Self-test: what helps an antibody hold a bacterial-type reductase?

The target is 3-oxoacyl-[acyl-carrier-protein] reductase, an enzyme of fatty acid synthesis. Every structure and outcome here is computed, not measured at the bench, so real binding remains unknown.

Target sequence: MSRNALVTGAARSIGRAIALRLARDGLNVAVNDIKASTSGLNKVQQEIEKMGRKSVAITADVSFNKAVETMMQSAAK

The binder is an antibody Fv: a heavy chain, written H:, and a light chain, written L:. Residues are counted sequentially along each chain shown.

Starting design: VH: EVQLQESGPSLVKPSQTLSLTCSVTGDSSSEDFVSWIRKFPGNKLEYMGYIFSEDITLYHPSLKSRISITRDTSKNQYYLQLNSVTTEDTATYYCASWSGSVWGAGTTVTVSS VL: DIVLTQSPATLSVTPGDSVSLSCRASQSIDNTLHWYQQKSHESPRLLIKYATELLSGIPSRFSGSGSGTDFTLSINSVETEDFGMYFCQQRDGPPYTFGGGTKLEIK

Co-folded model of the target and the binder:
């Protein structure tokens, strides 16, 4: 059974390491960062896919649904 | 191997809601999300959106006010709902795996009085 | 929105010819460019992901190159089953967009 995770600040550093570790542990991982980090975020998404897990790259964009907005607000607390 | 198949009405009247189902068969344990894409007359493709989980969806900005993509994990089905359709929504509708490696056969929907 | 411009719109060739199809992005999309084939009355088929990665089961006569804004799909020695439409798609950022397509047809 696949579980899904969301990692914020995932384009680099600690966030990247967490996202890759969760994927290695068998989770599908949505990765989020600011729009300026799009290139790095897309690379993390591709690394997760190479592990055989599913991923999406989500930037801070008004087109996101409310559930994603809520998770980002909770993480900021 | 995963297989996808769209189903739903082939004719919808203007102002009504278009509702389509994507049924997933095969190795469904590995398929967590689906994309919806449509092809207009004249060979123009539009990526409508995806669902990654019940909490994470992405919609094309021009459709955001009238589109909903949902799933029923117990049935291995994904749903597209498009409200308030016009003749400009006439297209062939596809569901596909996130990677785009597997597509349904497509279903043609005409919006007409 | 990121616009993908494909050229030429139509390419007429004889089986055995080698061809190149162009996709140009309106801004850099790094390597997030994917190529699809669609034959008449069929669903799209993913050929190449991330500009250069050939999918399993796709003949080696297909290859992709490029990064940034300029991308090329090459077919060495076109076969009769290769005729149809070819689309590029970017997934650098939403909304994800497709090019207008190139029709590969028999001369």
């Amino acid at each position: 059974m696949s579980r899904n995770a969301l990692v914020t600040g995932a384009a680099r550093s600690i966030g990247r390491a967490i996202a890759l570790r969760l994927a290695r542990d068998g989770l599908n991982v949505a990765v989020n960062d600011i729009k300026a980090s799009t290139s790095g975020l897309n690379k993390v998404q591709q690394e997760i896919e190479k592990m055989g897990r599913k991923s999406v790259a989500i930037t801070a964009d008004v087109s996101f649904n409310k559930a994603v907005e809520t998770m980002m607000q909770s993480a900021a607390k | 191997e995963v297989q996808l198949q769209e189903s739903g009405p082939s004719l919808v009247k203007p102002s009504q809601t278009l509702s389509l189902t994507c049924s997933v068969t095969g190795d469904s344990s590995s398929e967590d999300f689906v994309s919806w894409i449509r092809k207009f007359p004249g060979n123009k493709l539009e990526y409508m959106g995806y669902i990654f989980s019940e909490d994470i969806t992405l919609y094309h900005p021009s459709l955001k006010s009238r589109i909903s993509i949902t799933r029923d994990t117990s049935k291995n089905q994904y749903y597209l709902q498009l409200n308030s359709v016009t003749t400009e929504d006439t297209a062939t509708y596809y569901c596909a795996s996130w990677s785009g490696s597997v597509w349904g056969a497509g279903t043609t929907v005409t919006v007409s009085s | 929105d990121i616009v993908l411009t494909q050229s030429p719109a139509t390419l007429s060739v004889t089986p055995g010819d080698s061809v190149s199809l162009s996709c140009r992005a309106s801004q850099s999309i790094d390597n997030t460019l994917h190529w699809y084939q669609q034959k008449s009355h069929e669903s799209p088929r993913l050929l190449i992901k991330y500009a250069t990665e050939l999918l399993s089961g796709i003949p080696s006569r297909f290859s992709g190159s490029g990064s940034g804004t300029d991308f090329t799909l090459s077919i060495n020695s076109v076969e009769t089953e290769d005729f149809g439409m070819y689309f590029c798609q970017q997934r650098d950022g939403p909304p994800y967009t497709f090019g207008g397509g190139t029709k590969l047809e028999i001369k």

In the starting model, the heavy chain covers a strand and loop region of the target. H:Phe52 lies against target Asn4, Asn28, Ala30, Ser55 and Val56, H:Glu31 forms a salt bridge with target Lys54, and H:Trp98 hydrogen-bonds to the backbone of target Ser55. The light chain reads a polar helix: L:Asp30 hydrogen-bonds to target Ser39, L:Asn31 to Gln46, L:Tyr50 to Glu49 and L:Asp92 to Asn42. This design is the first incumbent. Each variant is compared with the incumbent of its moment and replaces it only if predicted to be better.

1. The variant combines L:Asp30 to Leu with L:Tyr96 to Phe. Asp30 hydrogen-bonds to target Ser39, while Tyr96 only grazes Ala57. With both swaps in the binder, would the complex be more or less stable?
Result: Less stable, by a large predicted margin; the incumbent stays. The model finds no dependable binding arrangement, so no new contacts can be read. A likely factor is that leucine cannot replace aspartate's hydrogen bond, though the Tyr96 swap may contribute.

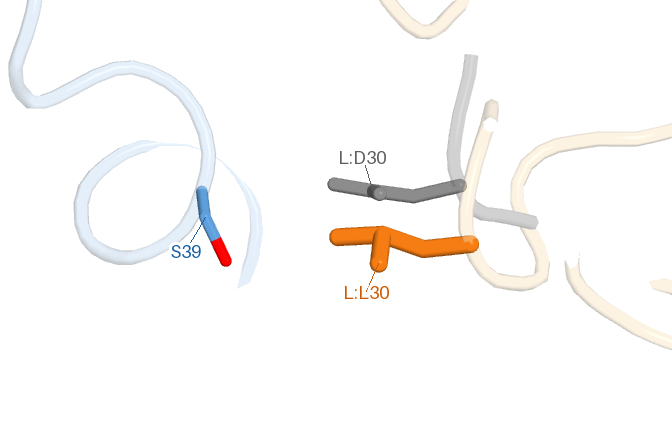
Close-up of L:Asp30 to Leu near target Ser39, with the old side chain gray, the new one orange and the target blue. Each close-up shows one of several predicted models, with close polar atoms joined by dashes; the text follows the consensus of the predictions, so the two can differ.

2. Three swaps come together: L:Asp30 to Tyr, L:Tyr50 to Phe and L:Glu53 to Val. Asp30 bonds to target Ser39; Tyr50 rests on Gln46 and hydrogen-bonds to Glu49; Glu53 has no steady contact. Is this variant better, worse or a tie?
Result: Worse, and predicted to be far worse; the incumbent stays. Again no reliable arrangement emerges. Phenylalanine keeps the ring of Tyr50 but loses the hydroxyl, which probably costs the Glu49 bond. The trial cannot separate that from the other two swaps.

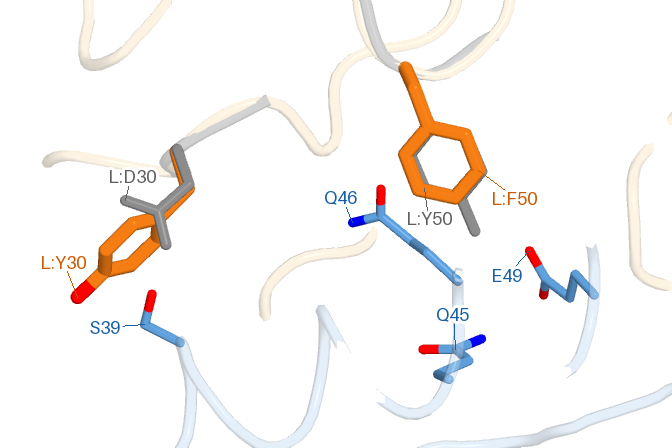
Close-up of L:Tyr50 to Phe and L:Asp30 to Tyr, laid onto the earlier design's pose, with target Ser39, Gln45, Gln46 and Glu49.

3. Here H:Phe33 to Trp joins H:Asp55 to Tyr. Phe33 sits against target Lys54 and Val56; Asp55 lightly brushes Asn65, Ala67, Val68 and Met71. Does the variant lose or gain affinity relative to the incumbent?
Result: Neither, by prediction; the incumbent stays. Trp33 gains a hydrogen bond to target Asn4 and spreads over Asn28, Lys54, Ser55 and Val56. Tyr55 lies on Lys66 and pairs backbone to backbone with Asn65. Meanwhile H:Phe52 gives up Asn28 and Ser55, so the larger aromatic may simply be taking over surface already covered.

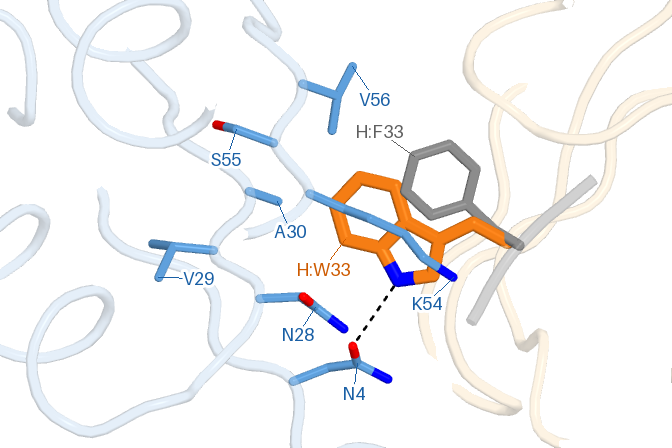
Close-up of H:Phe33 to Trp, with target Asn4, Asn28, Val29, Ala30, Lys54, Ser55 and Val56.

4. The swaps are H:Ile56 to Leu and L:Tyr50 to Met. Ile56 touches target Met71; Tyr50 rests on Gln46 and hydrogen-bonds to Glu49. Does the variant hold on to the target more tightly?
Result: Seemingly not; its predicted grip loosens greatly, and the incumbent stays. No trustworthy arrangement appears. Methionine, like phenylalanine before it, lacks the hydroxyl of Tyr50, a plausible reason. Leucine is as greasy as isoleucine, so its share is unclear.

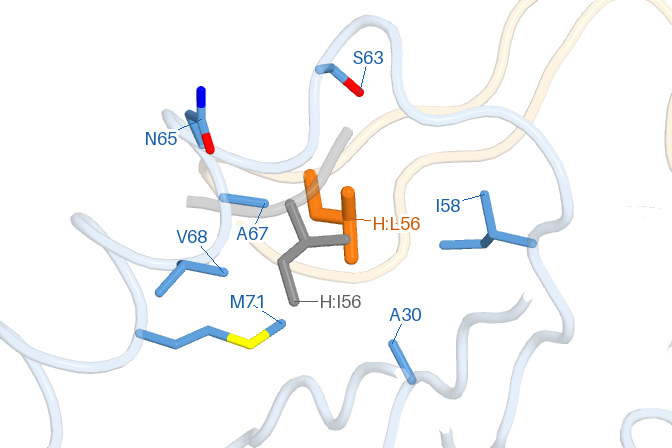
Close-up of H:Ile56 to Leu, with target Ala30, Ile58, Ser63, Asn65, Ala67, Val68 and Met71.

5. The pair is H:Asp32 to Glu and H:Tyr50 to Phe. Asp32 makes slight contact with target Ser2 and Lys54; Tyr50 lies against Val56. Would the complex be more or less stable?
Result: About equally stable, as modelled; the incumbent stays. Glu32 forms a salt bridge with target Lys54, but H:Glu31 loses its own. Phe50 keeps Val56 and adds Ile58. One acid apparently stands in for another, which fits a tie.

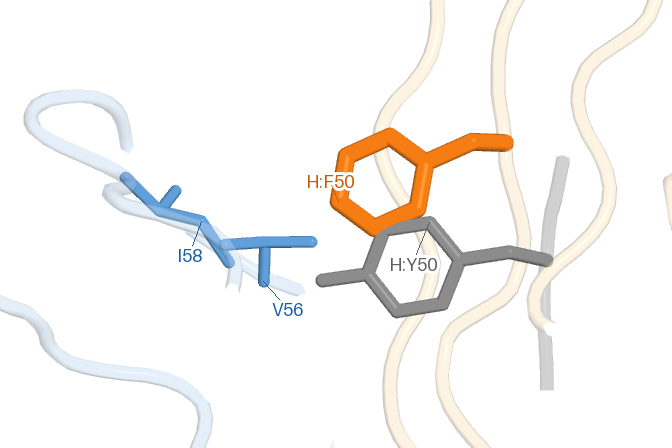
Close-up of H:Tyr50 to Phe, with target Val56 and Ile58.

6. This variant carries H:Asp32 to His and H:Ile56 to Asn. Asp32 makes slight contact with target Ser2 and Lys54, and Ile56 touches Met71. Better, worse or a tie?
Result: Worse, by a large predicted margin; the incumbent stays. The model offers no settled arrangement. Asparagine puts a polar group where a greasy one met methionine, a possible cause, but the histidine swap came along too.

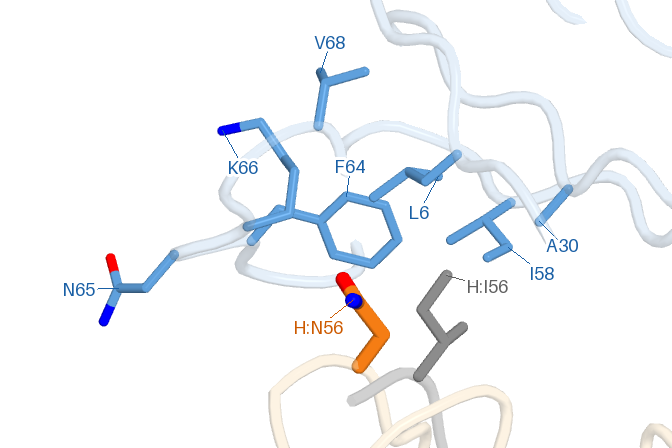
Close-up of H:Ile56 to Asn, with target Leu6, Ala30, Ile58, Phe64, Asn65, Lys66 and Val68.

7. Three swaps arrive together: H:Asp32 to Gly, H:Trp98 to Ile and L:Pro94 to Ser. Asp32 makes slight contact with target Ser2 and Lys54. Trp98 hydrogen-bonds to the backbone of Ser55 and lies against Val56. Pro94 has no steady contact. Does the variant lose or gain affinity?
Result: It gains affinity, by prediction, and all three swaps carry forward in the new incumbent. Ile98 keeps Val56 but not the hydrogen bond; Gly32 and Ser94 touch nothing steadily. The salt bridge from H:Glu31 to Lys54 also disappears. These contacts do not explain the gain, and no single swap can be credited.

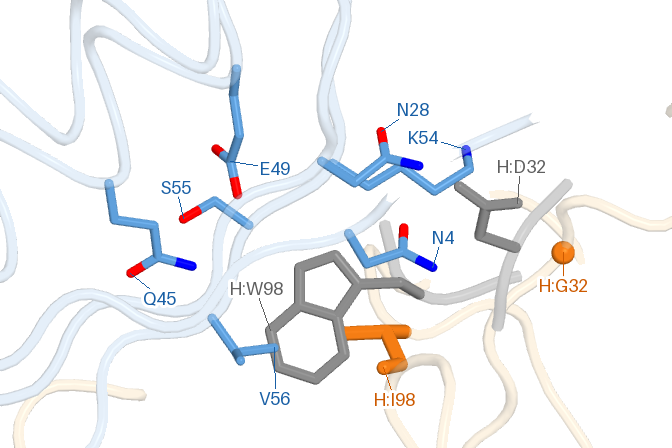
Close-up of H:Trp98 to Ile and H:Asp32 to Gly, with target Asn4, Asn28, Gln45, Glu49, Lys54, Ser55 and Val56.

8. The swaps are H:Glu31 to Asp and L:Asp92 to Phe. In this incumbent, Glu31 hydrogen-bonds to target Ser2 and rests on it, and Asp92 hydrogen-bonds to Asn42. Does the variant hold on more tightly?
Result: Seemingly yes, in the model; both swaps carry forward. Phe92 lies against target Thr38, and its backbone hydrogen-bonds to Asn42. Asp31 has no steady contact. The added aromatic surface may help, though the pair was not tested apart.

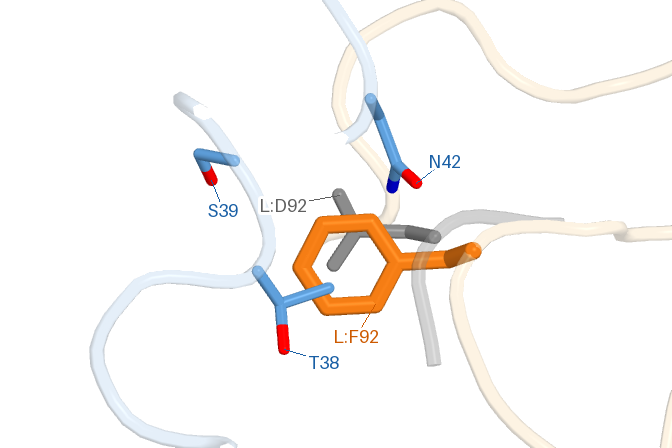
Close-up of L:Asp92 to Phe, with target Thr38, Ser39 and Asn42.

9. Now L:Thr32 to Asn meets L:Ser94 to Asn. Thr32 lightly touches target Asn42 and Gln46; Ser94 has no steady contact. Would the complex be more or less stable?
Result: Less stable, by prediction; the incumbent stays. Asn32 has the same light contacts, Asn94 has none, and H:Asp55 gains contact with Lys66. Nothing in these contacts accounts for the loss.

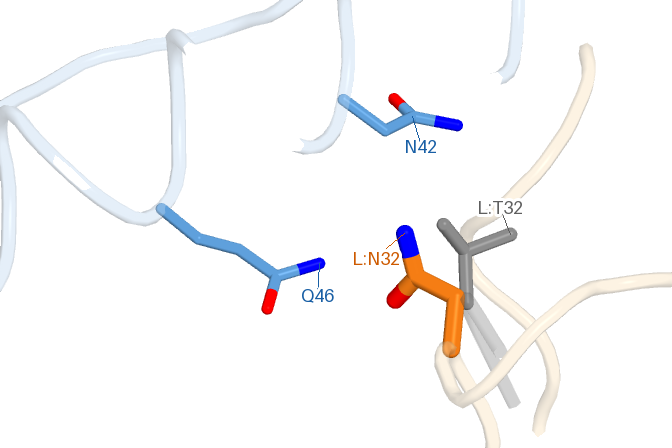
Close-up of L:Thr32 to Asn, with target Asn42 and Gln46.

10. The pair is H:Phe33 to Ala and L:Thr32 to Asn. Phe33 lies against target Asn28 and Lys54; Thr32 lightly touches Asn42 and Gln46. Better, worse or a tie?
Result: A tie, as predicted; the incumbent stays. Ala33 only skims Lys54 and the binder shifts its pose. H:Asp31 now hydrogen-bonds to Asn28 and forms a salt bridge with Arg53, while the backbone of H:Ser29 bonds to Lys54. These polar gains may offset the lost ring.

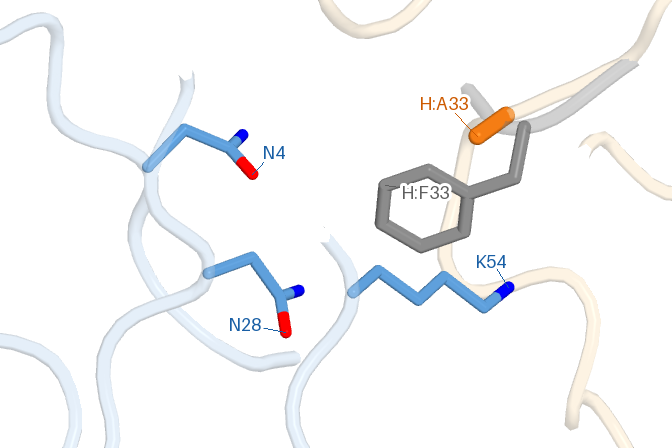
Close-up of H:Phe33 to Ala, with target Asn4, Asn28 and Lys54.

11. The swaps are L:Asn31 to Asp and L:Tyr96 to Trp. Asn31 hydrogen-bonds to target Gln46; Tyr96 grazes Ala57. Does the variant lose or gain affinity?
Result: It loses affinity, with a large predicted drop; the incumbent stays. Asp31 keeps only a light touch on Gln46, and Trp96 has no steady contact. Losing the Gln46 bond is a plausible part of the cost.

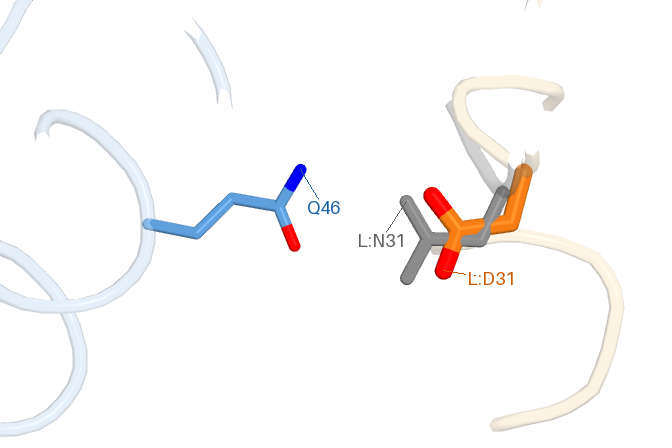
Close-up of L:Asn31 to Asp, with target Gln46.

12. Here H:Tyr50 to Ile accompanies L:Asn31 to Asp. Tyr50 lies against target Val56, and Asn31 hydrogen-bonds to Gln46. Does the variant hold on more tightly?
Result: Seemingly not; its predicted grip loosens, and the incumbent stays. Ile50 has no steady contact, Asp31 only brushes Gln46, and H:Phe52 loses Lys54 as the pose shifts. Isoleucine lacks the aromatic ring that met Val56, which may matter alongside the lost Gln46 bond.

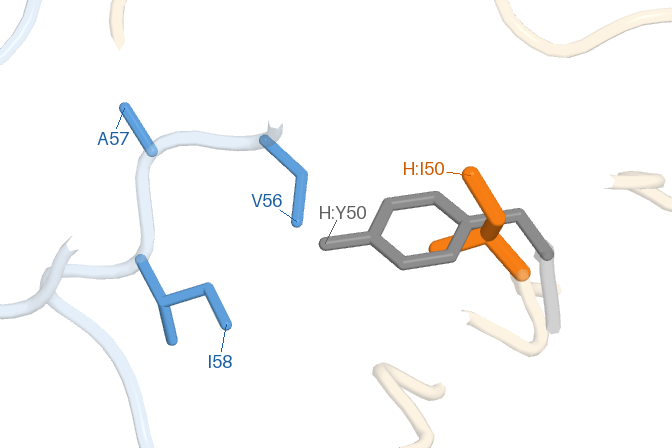
Close-up of H:Tyr50 to Ile, with target Val56, Ala57 and Ile58.

13. Three swaps combine: H:Tyr50 to Phe, H:Asp55 to Asn and L:Arg91 to Ser. Tyr50 lies against target Val56, Asp55 has no steady contact, and Arg91 lightly touches Asn42. Would the complex be more or less stable?
Result: About equally stable, by prediction; the incumbent stays. Phe50 meets Val56 and Ile58, Asn55 grazes Thr70 and Met71, and Ser91 still lightly touches Asn42. Keeping an aromatic ring at H:50 may be enough here.

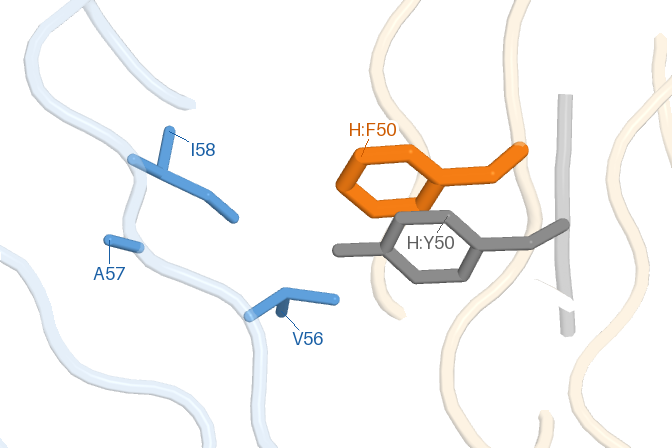
Close-up of H:Tyr50 to Phe, with target Val56, Ala57 and Ile58.

14. The variant pairs H:Phe33 to Ala with L:Pro95 to Val. Phe33 lies against target Asn28 and Lys54; Pro95 has no steady contact. Better, worse or a tie?
Result: Better, by prediction, and both swaps carry forward. Ala33 still meets Lys54, while Val95 has no steady contact. The pose shifts: the backbone of L:Gly93 hydrogen-bonds to Asn42 and L:Ser94 bonds to Thr59, though the backbone bond from L:Phe92 is lost. The new polar contacts may help, but the two swaps cannot be separated.

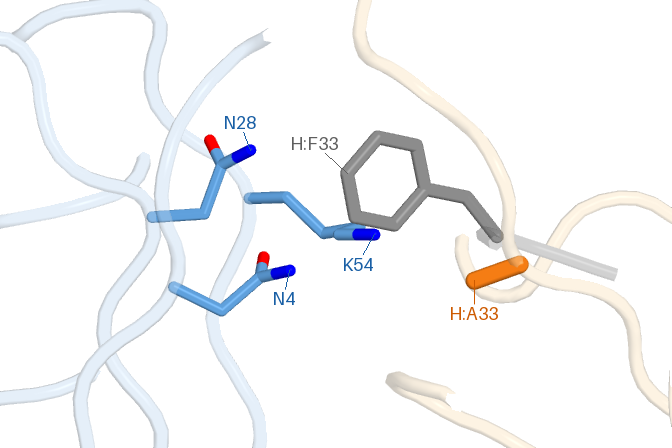
Close-up of H:Phe33 to Ala, with target Asn4, Asn28 and Lys54.

15. The swaps are L:Tyr50 to Leu, L:Arg91 to Val and L:Gly93 to Thr. Tyr50 rests on target Gln46 and Glu49 and hydrogen-bonds to Glu49; Arg91 lightly touches Asn42; the backbone of Gly93 bonds to Asn42. Does the variant lose or gain affinity?
Result: It loses affinity, by a large predicted margin; the incumbent stays. No dependable arrangement is found. Leucine cannot make the hydroxyl's bond to Glu49, a likely contributor among three swaps.

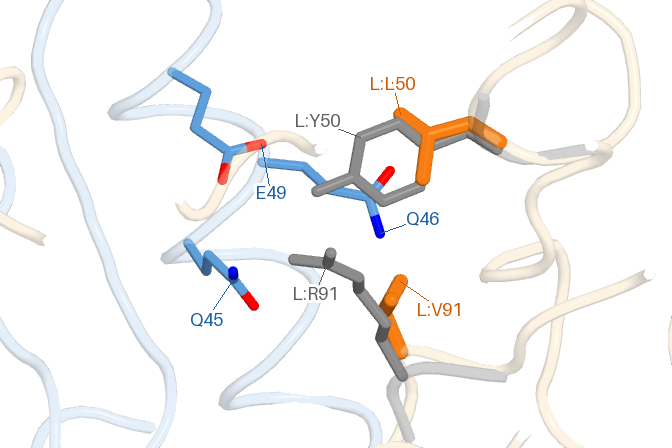
Close-up of L:Tyr50 to Leu and L:Arg91 to Val, laid onto the earlier design's pose, with target Gln45, Gln46 and Glu49.

The overall best is the variant from question 14, predicted to be far better than the starting design.

Best design: VH: EVQLQESGPSLVKPSQTLSLTCSVTGDSSSDGAVSWIRKFPGNKLEYMGYIFSEDITLYHPSLKSRISITRDTSKNQYYLQLNSVTTEDTATYYCASISGSVWGAGTTVTVSS VL: DIVLTQSPATLSVTPGDSVSLSCRASQSIDNTLHWYQQKSHESPRLLIKYATELLSGIPSRFSGSGSGTDFTLSINSVETEDFGMYFCQQRFGSVYTFGGGTKLEIK

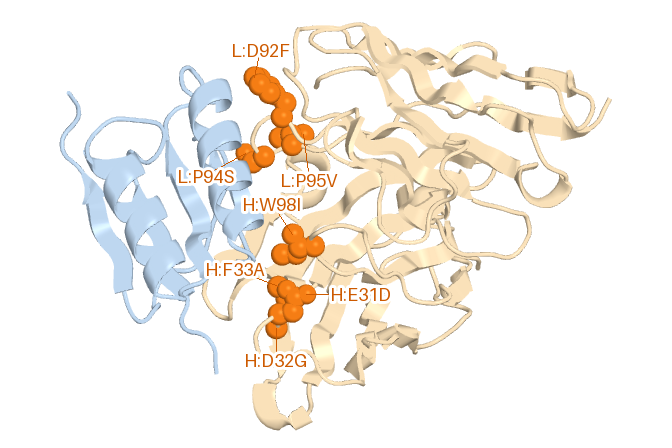
The whole final complex, with the target pale blue, the binder pale orange and the side chains that differ from the start as orange spheres.

What does this target want from a binder? On its polar helix, the predictions favor side chains that can hydrogen-bond: L:Asp30 with Ser39, L:Asn31 with Gln46, and L:Tyr50 with Glu49. Every variant that altered one of these was predicted to be worse, usually far worse, though always with other swaps present. Removing the hydroxyl at L:50 looks especially risky, since Phe, Met and Leu all coincided with large losses. At L:92, an aromatic ring beside Thr38 appears in a winning pair.

Around Val56, the predictions favor greasy and aromatic surface. H:Phe52 is the broadest contact in the best model. H:Tyr50 tolerates Phe, but Ile came with a loss. H:Ile56 is best left alone, as both Leu and Asn accompanied large losses. At H:98, isoleucine suffices beside Val56. Near Lys54, bulk at H:33 seems unnecessary: Trp only tied, while Ala tied once and won once, depending on its partner.

Finally, a contact count is not a verdict. Question 7 shows a predicted gain despite lost bonds, so paired swaps deserve separate testing before any one earns credit.